# A nanobody on the PUA-like domain of an rRNA methyltransferase: a design review

## The target and its site

The target is the RNA-binding PUA-like domain-containing protein annotated as rRNA small subunit methyltransferase F, possibly one domain of the full chain. Enzymes of this name methylate the RNA of the small ribosomal subunit. The binder is a nanobody, a single antibody domain that reaches its target mainly through three loops, CDR1, CDR2 and CDR3.

Target sequence: MRAFILKYLRDRFSIQKKIFSNYSFIIKGEKIWIVYKDVLEKNLDGLNIESVGLLFGRYFKRQERFKPTTNALQIFGRYATKNIVELNEKEKDMYIKGYDLEKKLNLEEGYVIIKFKNDILGCGLYRNGKIKNQIPKARKIF

Starting nanobody sequence: DVQLQASGGGSVQAGGSLRLSCVASQNLYDFVDVGWYRQVPGSQRERVALILGSRTFYAGSVEGRFTISRDNAKNSIYLQMNNLKPEDSAVYYCRAFGWDEYWGQGTQVTVSS

Co-folded model of the target and the binder:
Amino acid sequence: MRAFILKYLRDRFSIQKKIFSNYSFIIKGEKIWIVYKDVLEKNLDGLNIESVGLLFGRYFKRQERFKPTTNALQIFGRYATKNIVELNEKEKDMYIKGYDLEKKLNLEEGYVIIKFKNDILGCGLYRNGKIKNQIPKARKIF
Amino acid sequence: DVQLQASGGGSVQAGGSLRLSCVASQNLYDFVDVGWYRQVPGSQRERVALILGSRTFYAGSVEGRFTISRDNAKNSIYLQMNNLKPEDSAVYYCRAFGWDEYWGQGTQVTVSS
């Protein structure tokens, strides 16, 4: 699983594996957690991954698809150099309100990193000249 | 080249408090994680507190007594240490990890009984 995730991040976003050198990936069901490696040097019996790790993404086995979390992209996406979509102010305002964006890009279909100035807003899904909003419901403005 | 400047150490009686500060030469958002480590002579450095994204993590021996925080406007990382014990005596180092690993010069904390 580690090799698959690192290959995806390198191939899709050009994020180098070096940035993950202090971290390990732990799979629990479809959830993928990232933990600092020194946690794994201790006895893991009874260890609550939710108390020592960060949810990094989900792996959908049937679709063979990995989806990073918004938090993962906000931390590690700053090291991406590929498939980043820069928004203007109007697009950013629509995106944080949960709207999809019409934006024709010369990119392969798939997940993209959504950026406004120096801020990573999260993940988008680029398909057919549109960016489908991927902001989790709990993070949308009420 | 990233520089980290640690300060705020000193001598205090058991049960007292100290606040450590670490000023980075760059924006803290440029790092994957930031944290505080401590070292007693003859021992390995141990992680005391870590900020990763929106999450904070603490060593069990300091949980509930120490609080890590950051102020991105001041490029600063803090460690509030309350209810200090003699076993907390150590050199405290701030650390930032990004493209590389960066350490502060350390600040001595001494807790007397």
């Amino acid at each position: 699983m580690r090799a698959f995730i690192l290959k995806y991040l390198r191939d899709r976003f050009s994020i180098q594996k070096k940035i993950f050198s202090n971290y390990s990936f732990i799979i629990k069901g479809e959830k993928i957690w990232i933990v600092y490696k020194d946690v794994l040097e201790k006895n893991l019996d009874g260890l609550n991954i939710e108390s020592v790790g960060l949810l990094f993404g989900r792996y959908f086995k049937r679709q063979e698809r990995f989806k990073p979390t918004t938090n993962a992209l906000q931390i590690f996406g700053r090291y991406a150099t590929k498939n980043i979509v820069e928004l203007n102010e109007k697009e950013k305002d629509m995106y944080i309100k949960g709207y999809d964006l019409e934006k024709k890009l010369n990119l392969e279909e798939g997940y993209v990193i959504i950026k406004f100035k120096n801020d990573i807003l999260g993940c988008g899904l680029y398909r057919n000249g549109k960016i489908k909003n991927q902001i989790p419901k709990a993070r949308k403005i009420f | 080249d990233v520089q980290l400047q640690a300060s705020g150490g000193g001598s205090v009686q058991a049960g007292g408090s100290l606040r450590l500060s670490c000023v980075a030469s760059q924006n803290l958002y440029d790092f994957v994680d930031v944290g505080w480590y401590r070292q007693v002579p003859g021992s390995q450095r141990e992680r005391v507190a870590l900020i990763l994204g929106s999450r904070t993590f603490y060593a069990g021996s300091v949980e509930g007594r120490f609080t890590i925080s950051r102020d991105n406007a001041k490029n600063s990382i803090y460690l509030q240490m309350n209810n200090l014990k003699p076993e907390d005596s150590a050199v405290y180092y701030c650390r930032a990890f990004g493209w590389d690993e960066y350490w502060g010069q350390g600040t001595q904390v001494t807790v007397s009984s």

Both chains are numbered sequentially from their first residue, so the nanobody numbers are not a standard antibody scheme. Every structure and every binding outcome here is computed, not measured, and may be mistaken; whether any of these designs really binds is unknown.

The site is a mixed surface. Target residues Ile19, Tyr23, Ile75, Phe76 and Tyr79 form a greasy, partly aromatic patch. Around it lie Gln16, Lys18 and Asn22 on one side, and Tyr36, Asp38 and the stretch from Glu50 to Leu54 on another. Arg78 adds a positive charge beside Tyr79.

In the starting model, binder Val32 in CDR1 sits on the greasy patch, and Asp33 hydrogen-bonds to target Tyr23. Leu50, Leu52 and Phe57 in CDR2 supply nonpolar contacts, while Arg55 reaches the target backbone. Framework residues Tyr37 and Arg47 engage target Tyr36, with Arg47 also forming a salt bridge to Asp38. In CDR3, Arg95 hydrogen-bonds to Tyr36, Phe97 lies against Asn22, and Trp99 covers Gln16 and Tyr79.

## The CDR2 turn and the greasy patch

The first mutant carries G53F + R55E, both in CDR2. In the parent sequence, Gly53 makes only slight contact with target Ile75, while the Arg55 side chain hydrogen-bonds to the backbone of Glu50 and Gly53. The mutant is probably a much worse binder by prediction, so the parent sequence stands. The model gives no dependable placement for either new side chain. Glutamate would bring negative charge near target Glu50, a plausible source of repulsion, but the two substitutions cannot be separated.

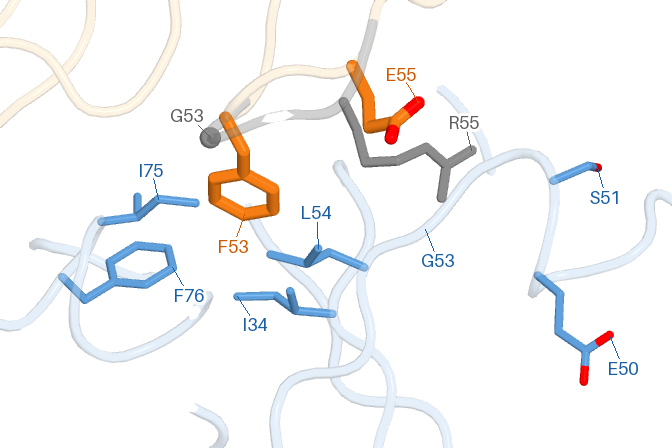
Close-up of G53F + R55E, with the old side chains in gray, the new ones in orange and target residues Glu50, Ser51, Gly53, Leu54 and Ile75 among those in blue. Here and below, any dashes link polar atoms that lie close in one sampled model; the text goes by what most predictions agree on, which may be fewer bonds.

Next comes F31V + W99F, one substitution in CDR1 and one in CDR3. Phe31 only grazes target Tyr79. Trp99 lies against Gln16 and Tyr79, and its backbone hydrogen-bonds to Lys18. The double mutant is predicted to bind the target far less tightly than the parent sequence, which is kept. Neither new residue can be placed reliably. Both substitutions trim an aromatic side chain, so lost nonpolar surface may contribute, but the pair does not show which change matters.

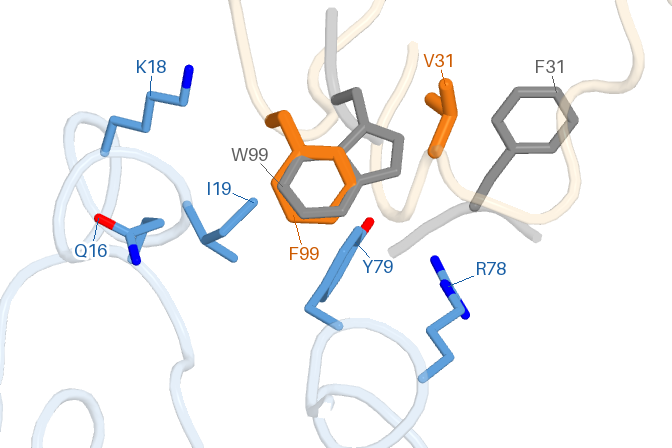
Close-up of F31V + W99F, with target residues Gln16, Lys18, Ile19, Arg78 and Tyr79.

V32F acts on the centre of CDR1. Val32 is a small nonpolar residue that touches target Ile19, Tyr23, Phe76 and Tyr79 at once. With phenylalanine in place, the binder is predicted to underperform the parent sequence by a wide margin, and valine stays. The new ring has no trustworthy position in the model. Since phenylalanine is also nonpolar, its extra bulk is the likelier problem, though no modelled contact confirms this.

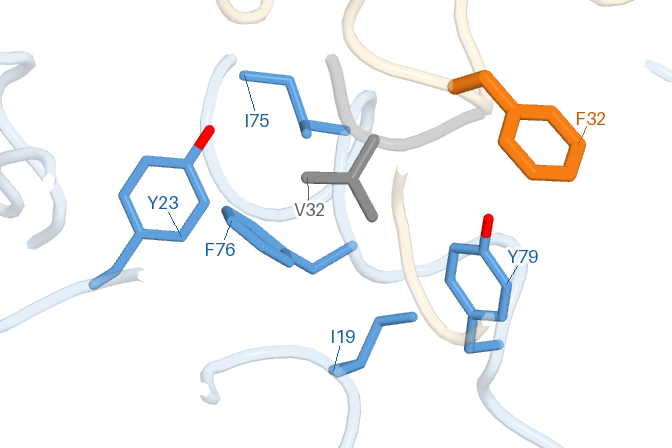
Close-up of V32F, laid onto the earlier design's pose, with target residues Ile19, Tyr23, Ile75, Phe76 and Tyr79.

## The outer edge of CDR2

G53R returns to the CDR2 turn, where Gly53 has no side chain and only brushes Ile75. For binding to the target, this substitution is predicted to be detrimental, and the parent sequence carries on unchanged. The arginine does find partners, resting against target Gln74 and Ile75, but binder Val32 loses its contact with Tyr23. One reading is that the long side chain gains contact at the edge at some cost to the centre.

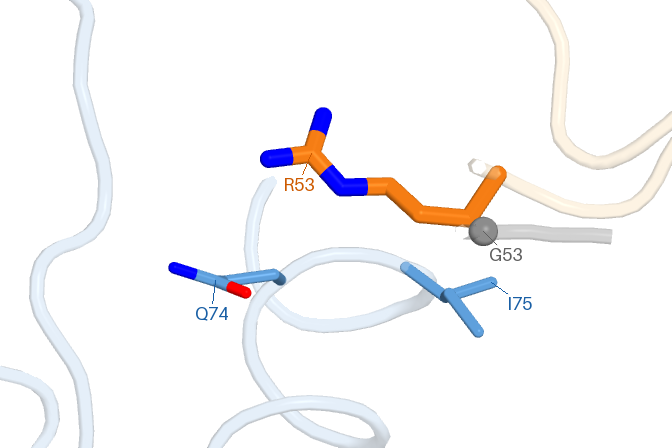
Close-up of G53R, with target residues Gln74 and Ile75.

F57M tests the far end of CDR2. Phe57 spreads across target Ser51, Val52 and Gly53. The substitution is predicted to leave the binder's hold on the target looser than the parent's, so phenylalanine remains. Methionine keeps only the Gly53 contact. Arg55 gains packing and a side-chain hydrogen bond to the Ser51 backbone, while Val32 loses Ile19. The flexible methionine probably covers this surface less well than the flat ring.

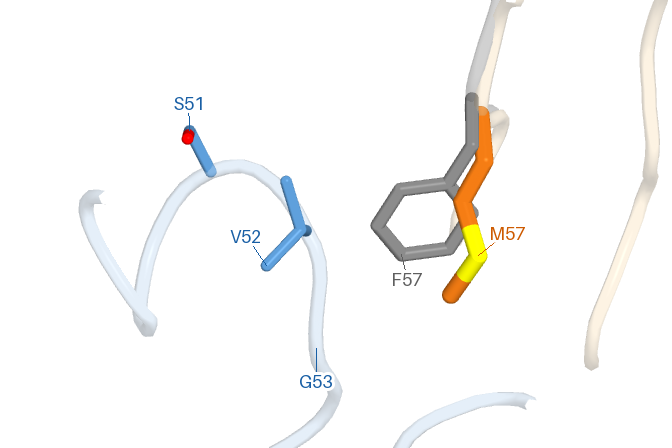
Close-up of F57M, with target residues Ser51, Val52 and Gly53.

F57I puts a branched nonpolar side chain at the same place, again replacing the ring over Ser51, Val52 and Gly53. This mutant is probably a worse binder, according to the prediction, and is not carried forward. Isoleucine has no settled position, so its contacts cannot be compared. Like methionine, it is nonpolar but not aromatic, which suggests that greasiness alone is not enough here.

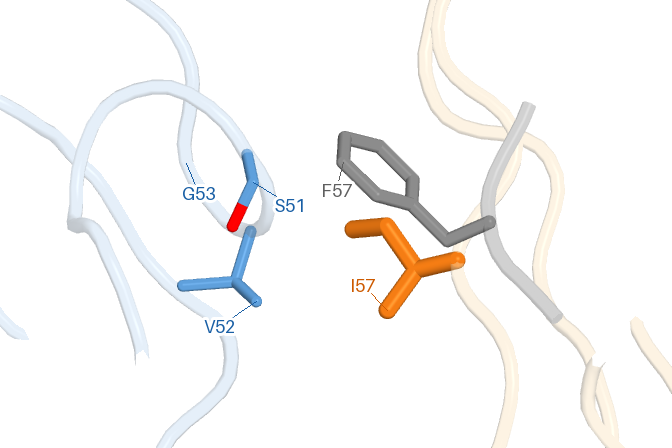
Close-up of F57I, with target residues Ser51, Val52 and Gly53.

## The base of CDR3 and the heart of CDR1

R95G removes a whole side chain from CDR3. Arg95 hydrogen-bonds to target Tyr36, near the framework contacts of Tyr37 and Arg47. The mutant is predicted to bind the target far less tightly than the parent sequence, and Arg95 is retained. The model offers no reliable view of the altered loop. Glycine cannot replace the side-chain hydrogen bond, but that one loss may not account for so large a drop.

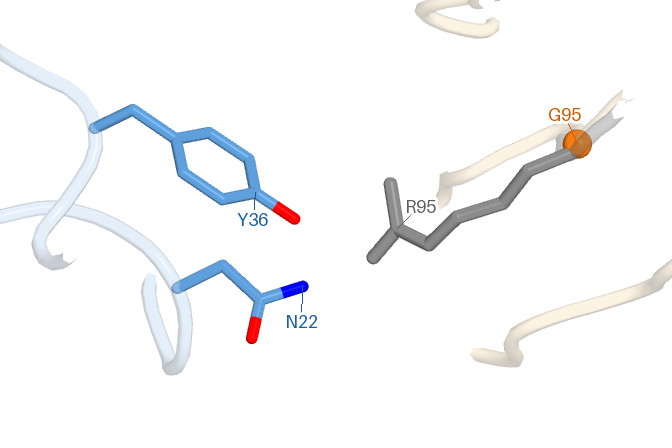
Close-up of R95G, laid onto the earlier design's pose, with target residues Asn22 and Tyr36.

V32P revisits the CDR1 position that touches Ile19, Tyr23, Phe76 and Tyr79. With proline in place, the binder is predicted to match the parent sequence approximately; valine is kept. Proline rests against Ile75 instead. Asp33 and Phe57 gain contacts with Tyr36, whereas Tyr37 loses its hydrogen bond to that residue, Arg47 loses its packing there, and Leu52 leaves Leu54. These gains and losses may roughly cancel. Proline is also compact and nonpolar, so it need not crowd the patch.

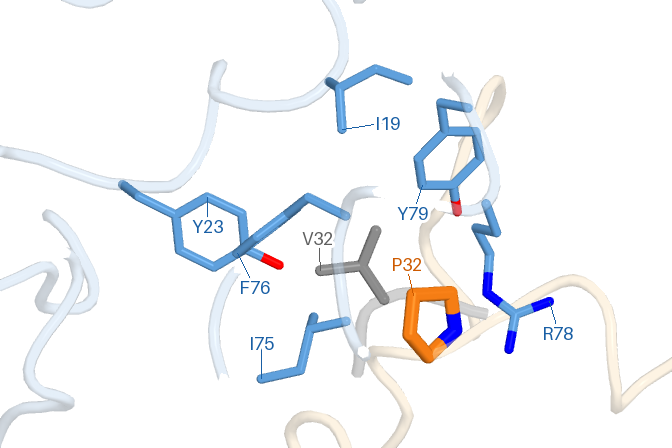
Close-up of V32P, with target residues Ile19, Tyr23, Ile75, Phe76, Arg78 and Tyr79.

Y29G + V32A strips side chain from two CDR1 positions. Tyr29 hydrogen-bonds to Arg78 through its backbone, and Val32 sits on the greasy patch. For binding to the target, the combination is predicted to be strongly detrimental, and neither change is adopted. No confident contacts remain to be read at either site. Both substitutions remove nonpolar surface, a reasonable cause of weakening, but their separate shares are unknown.

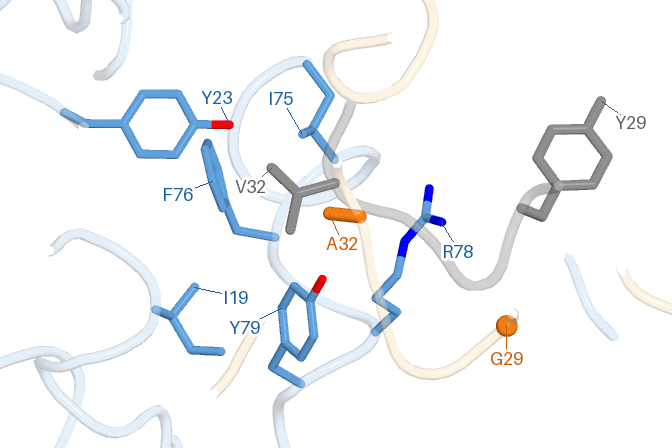
Close-up of Y29G + V32A, with target residues Ile19, Tyr23, Ile75, Phe76, Arg78 and Tyr79.

## The tip of CDR3

W99Y exchanges one aromatic residue for a smaller one. Trp99 packs against Gln16 and Tyr79 and makes a backbone hydrogen bond to Lys18. The substitution is predicted to leave the binder's hold on the target tighter than before, so Tyr99 enters the parent sequence. Its side chain hydrogen-bonds to the backbone of Gln16 and Tyr79, and it packs against Gln16, Lys18, Ile19 and Tyr79. Val32 loses Tyr23 and Leu52 loses Leu54. The smaller side chain may simply fit more closely among these residues.

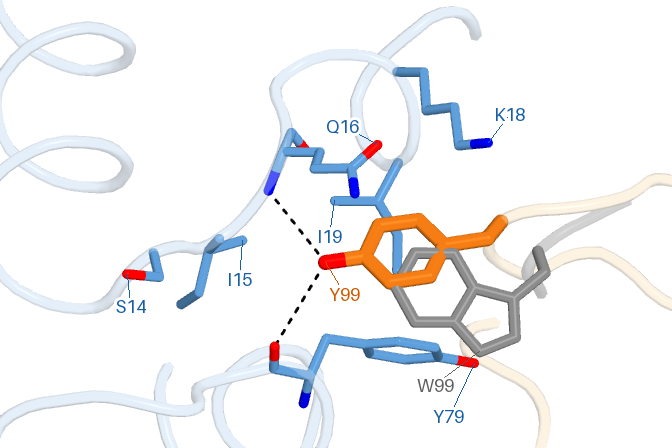
Close-up of W99Y, with target residues Ser14, Ile15, Gln16, Lys18, Ile19 and Tyr79.

F97E, made in the Tyr99 parent, changes a neighbouring CDR3 residue. There Phe97 packs against target Ile19. The mutant is probably a worse binder, the prediction says, and phenylalanine stays. Glutamate hydrogen-bonds to Asn22 but gives up the contact with Ile19. A charged side chain is a poor substitute for a nonpolar one against isoleucine, and the new polar contact apparently does not compensate.

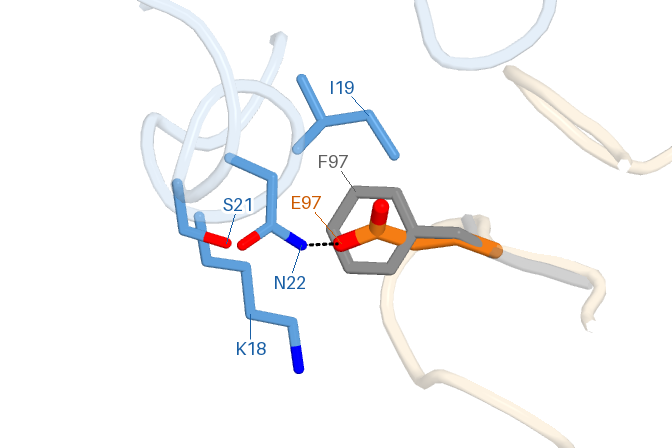
Close-up of F97E, with target residues Lys18, Ile19, Ser21 and Asn22.

## The CDR2 turn and the CDR1–CDR3 flank

G53S makes the smallest of changes at the turn, where glycine only skims Ile75. The mutant is predicted to bind the target less tightly than the parent sequence, which is left as it was. Serine packs against Ile75, so the model shows a local gain and no loss that would explain the result. Perhaps even a small polar side chain is unwelcome beside this nonpolar residue.

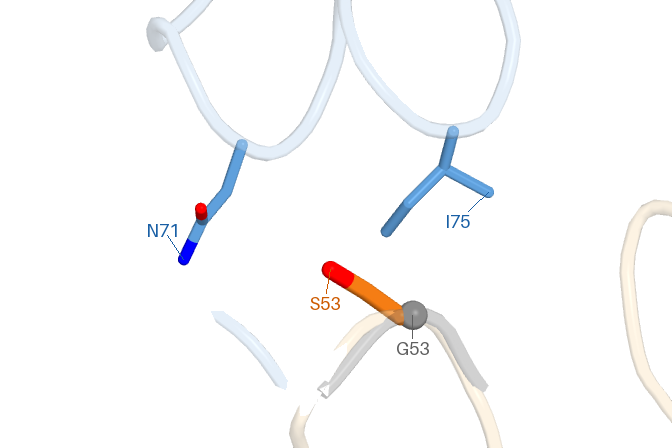
Close-up of G53S, with target residues Asn71 and Ile75.

V32Y + Y99R alters both loops that flank Tyr79. Val32 touches Ile19, Phe76 and Tyr79; Tyr99 packs against Gln16, Lys18, Ile19 and Tyr79 and hydrogen-bonds to the backbone of Gln16 and Tyr79. With both substitutions in place, the binder is predicted to fall far short of the parent sequence, which is retained. Neither replacement has a dependable pose. Arginine would set positive charge near target Lys18, and tyrosine adds bulk at position 32; either could hurt, and the pair cannot say which does.

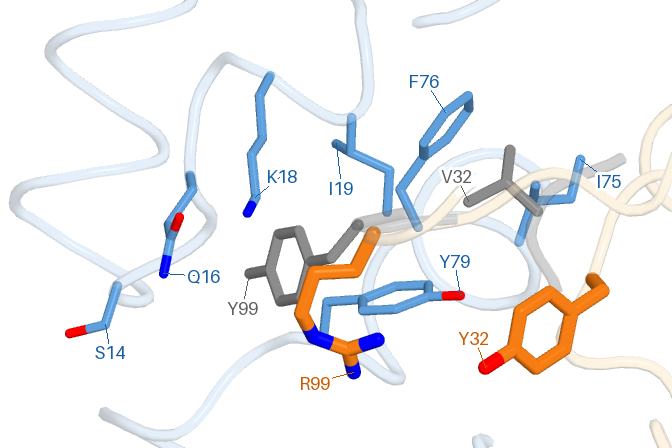
Close-up of V32Y + Y99R, laid onto the earlier design's pose, with target residues Ser14, Gln16, Lys18, Ile19, Ile75, Phe76 and Tyr79.

Y99D tests the CDR3 position alone, replacing the tyrosine that packs against those four residues and bonds to the target backbone. For binding to the target, it is predicted to be detrimental, and Tyr99 is kept. Aspartate retains only a backbone hydrogen bond to Lys18, while Val32 loses Ile19. A short, charged side chain cannot supply the nonpolar cover that tyrosine gives, which probably outweighs any attraction to lysine.

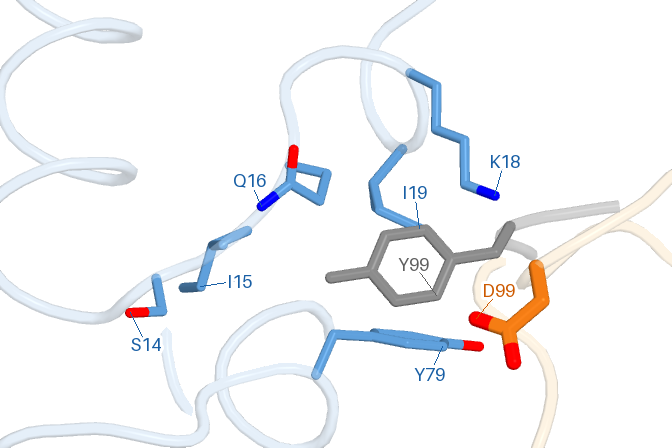
Close-up of Y99D, with target residues Ser14, Ile15, Gln16, Lys18, Ile19 and Tyr79.

D33E + Y99N combines a longer acid in CDR1 with a small polar residue in CDR3. Asp33 hydrogen-bonds to target Tyr23, and Tyr99 has the broad contacts already described. The pair is predicted to leave the binder's hold on the target much looser than the parent's, so both original residues stay. The model fixes neither new side chain. Asparagine offers less nonpolar surface than tyrosine, but the effect of lengthening Asp33 remains unresolved.

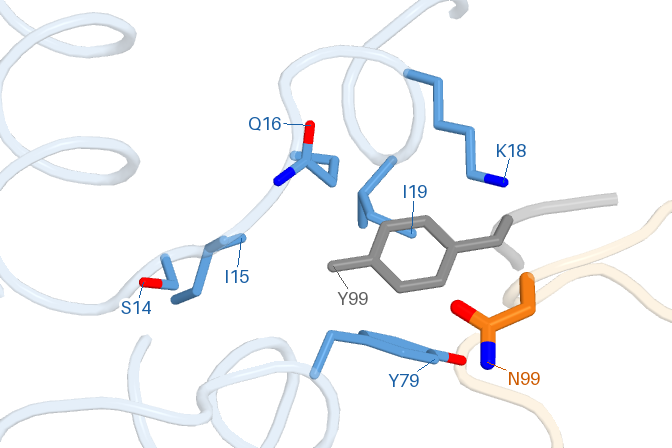
Close-up of Y99N, from the D33E + Y99N mutant, with target residues Ser14, Ile15, Gln16, Lys18, Ile19 and Tyr79.

## The Arg78 corner and the CDR2–CDR3 rim

D30G removes an acidic side chain from CDR1. Asp30 forms a salt bridge with target Arg78, and its backbone hydrogen-bonds to Tyr79. The mutant is probably a better binder, by prediction, and Gly30 joins Tyr99 in the parent sequence. The backbone bond to Tyr79 survives, as it can without a side chain, but the salt bridge is gone. The contacts do not explain the improvement; they suggest only that this charge pair is dispensable.

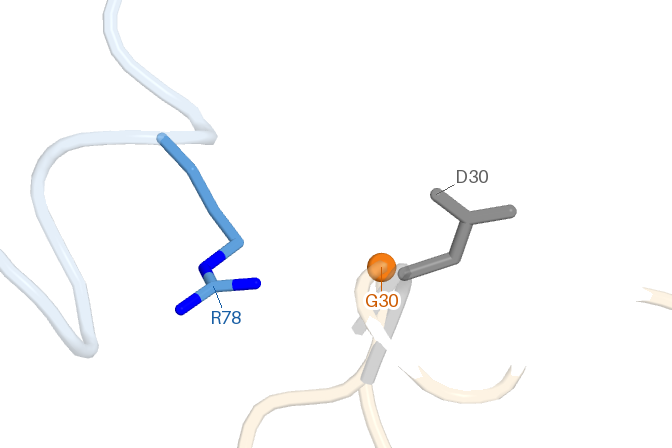
Close-up of D30G, with target residue Arg78.

F57Y keeps the ring at the end of CDR2 but adds a hydroxyl group. Phe57 lies over Ser51, Val52 and Gly53. The mutant is predicted to bind the target less tightly than the parent sequence, and Phe57 is kept. Tyrosine packs against Tyr36, Val39 and Val52, and its side chain hydrogen-bonds to the Val52 backbone. Elsewhere, Val32 gains Tyr23, Leu52 exchanges Ile75 for Leu54, and Arg55 gains a bond to the Ser51 backbone; the Tyr29 backbone bond to Arg78 and the Arg95 bond to Tyr36 disappear. The added polarity may favour a different, less suitable placement of the ring.

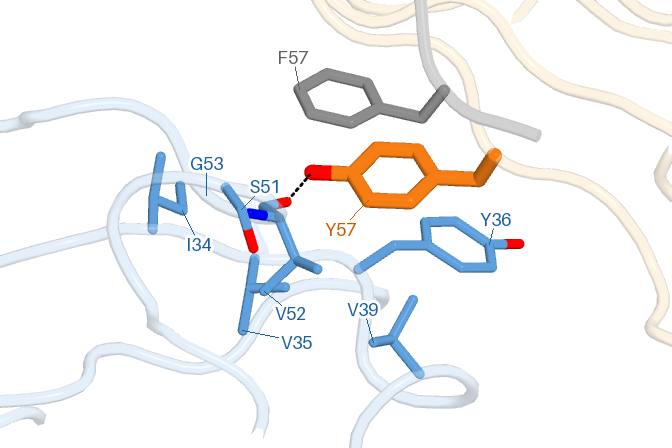
Close-up of F57Y, with target residues Ile34, Val35, Tyr36, Val39, Ser51, Val52 and Gly53.

T56A + Y99L pairs a CDR2 change with another at the CDR3 tip. Thr56 has no steady contact with the target. Tyr99 packs against Gln16, Lys18, Ile19 and Tyr79, and its side chain bonds to the Gln16 backbone. With both substitutions in place, the binder is predicted to outperform the parent sequence, and both are carried forward. Ala56 still makes no steady contact. Leu99 keeps all four packing partners and gains a backbone hydrogen bond to Lys18. Tyr37 packs against Tyr36, Leu50 against Tyr23 and Leu52 against Leu54, while Tyr29 loses packing on Arg78, Arg55 its bond to the Gly53 backbone and Arg95 its bond to Tyr36. Leucine's nonpolar bulk evidently can cover this patch without a ring, but the gain belongs to the pair.

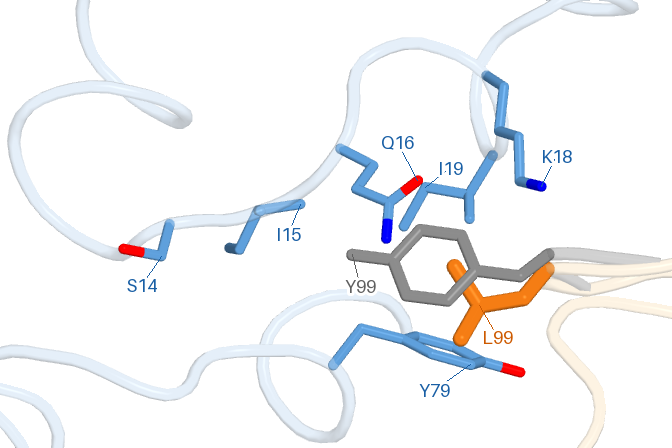
Close-up of Y99L, from the T56A + Y99L mutant, with target residues Ser14, Ile15, Gln16, Lys18, Ile19 and Tyr79.

This mutant is the overall best. It differs from the starting nanobody by D30G, T56A and W99L, and is predicted to bind far better than that start.

Final nanobody sequence: DVQLQASGGGSVQAGGSLRLSCVASQNLYGFVDVGWYRQVPGSQRERVALILGSRAFYAGSVEGRFTISRDNAKNSIYLQMNNLKPEDSAVYYCRAFGLDEYWGQGTQVTVSS

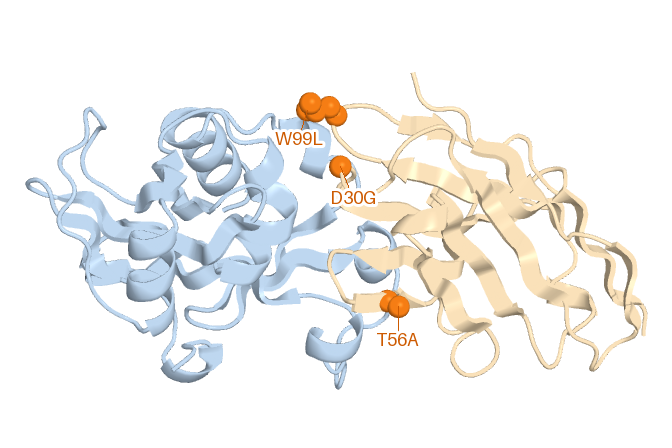
The whole final complex, with the target in pale blue, the binder in pale orange and the side chains that differ from the start as orange spheres.

## What this target wants from a binder

The predictions favor a nonpolar core with carefully limited bulk. Position 32 faces Ile19, Phe76 and Tyr79 and suits a compact residue: valine and proline score alike, whereas phenylalanine is much worse. Alanine and tyrosine were tried there only in failing pairs, so their own effects are open.

Position 99 needs nonpolar cover over Gln16, Lys18, Ile19 and Tyr79. Tyrosine improves on tryptophan, and leucine does well alongside T56A. Aspartate alone is unfavorable; arginine, asparagine and phenylalanine appear only in poor combinations. At position 97, phenylalanine against Ile19 is preferred to glutamate.

Position 57 favors phenylalanine over Ser51, Val52 and Gly53. Methionine, isoleucine and tyrosine are all predicted to be worse, so neither nonpolar character nor a ring is sufficient alone. Position 53 is best left as glycine: serine and arginine both gain contact with Ile75 yet lose predicted affinity.

Polar contacts need selective treatment. Arg47 paired with Asp38, and Asp33 bonded to Tyr23, persist in the best model and are sensible to keep, although neither was tested alone. Arg55 still reaches the Glu50 backbone, and its replacement by glutamate failed only together with G53F. Arg95 should also stay, since glycine is much worse, even though its bond to Tyr36 is absent from the best model and its role is therefore unclear. By contrast, the Asp30 salt bridge to Arg78 is not required, and glycine is favored there. The broader lesson is to avoid judging a substitution by one added contact: at this site, the predictions reward side chains that fit the whole surface.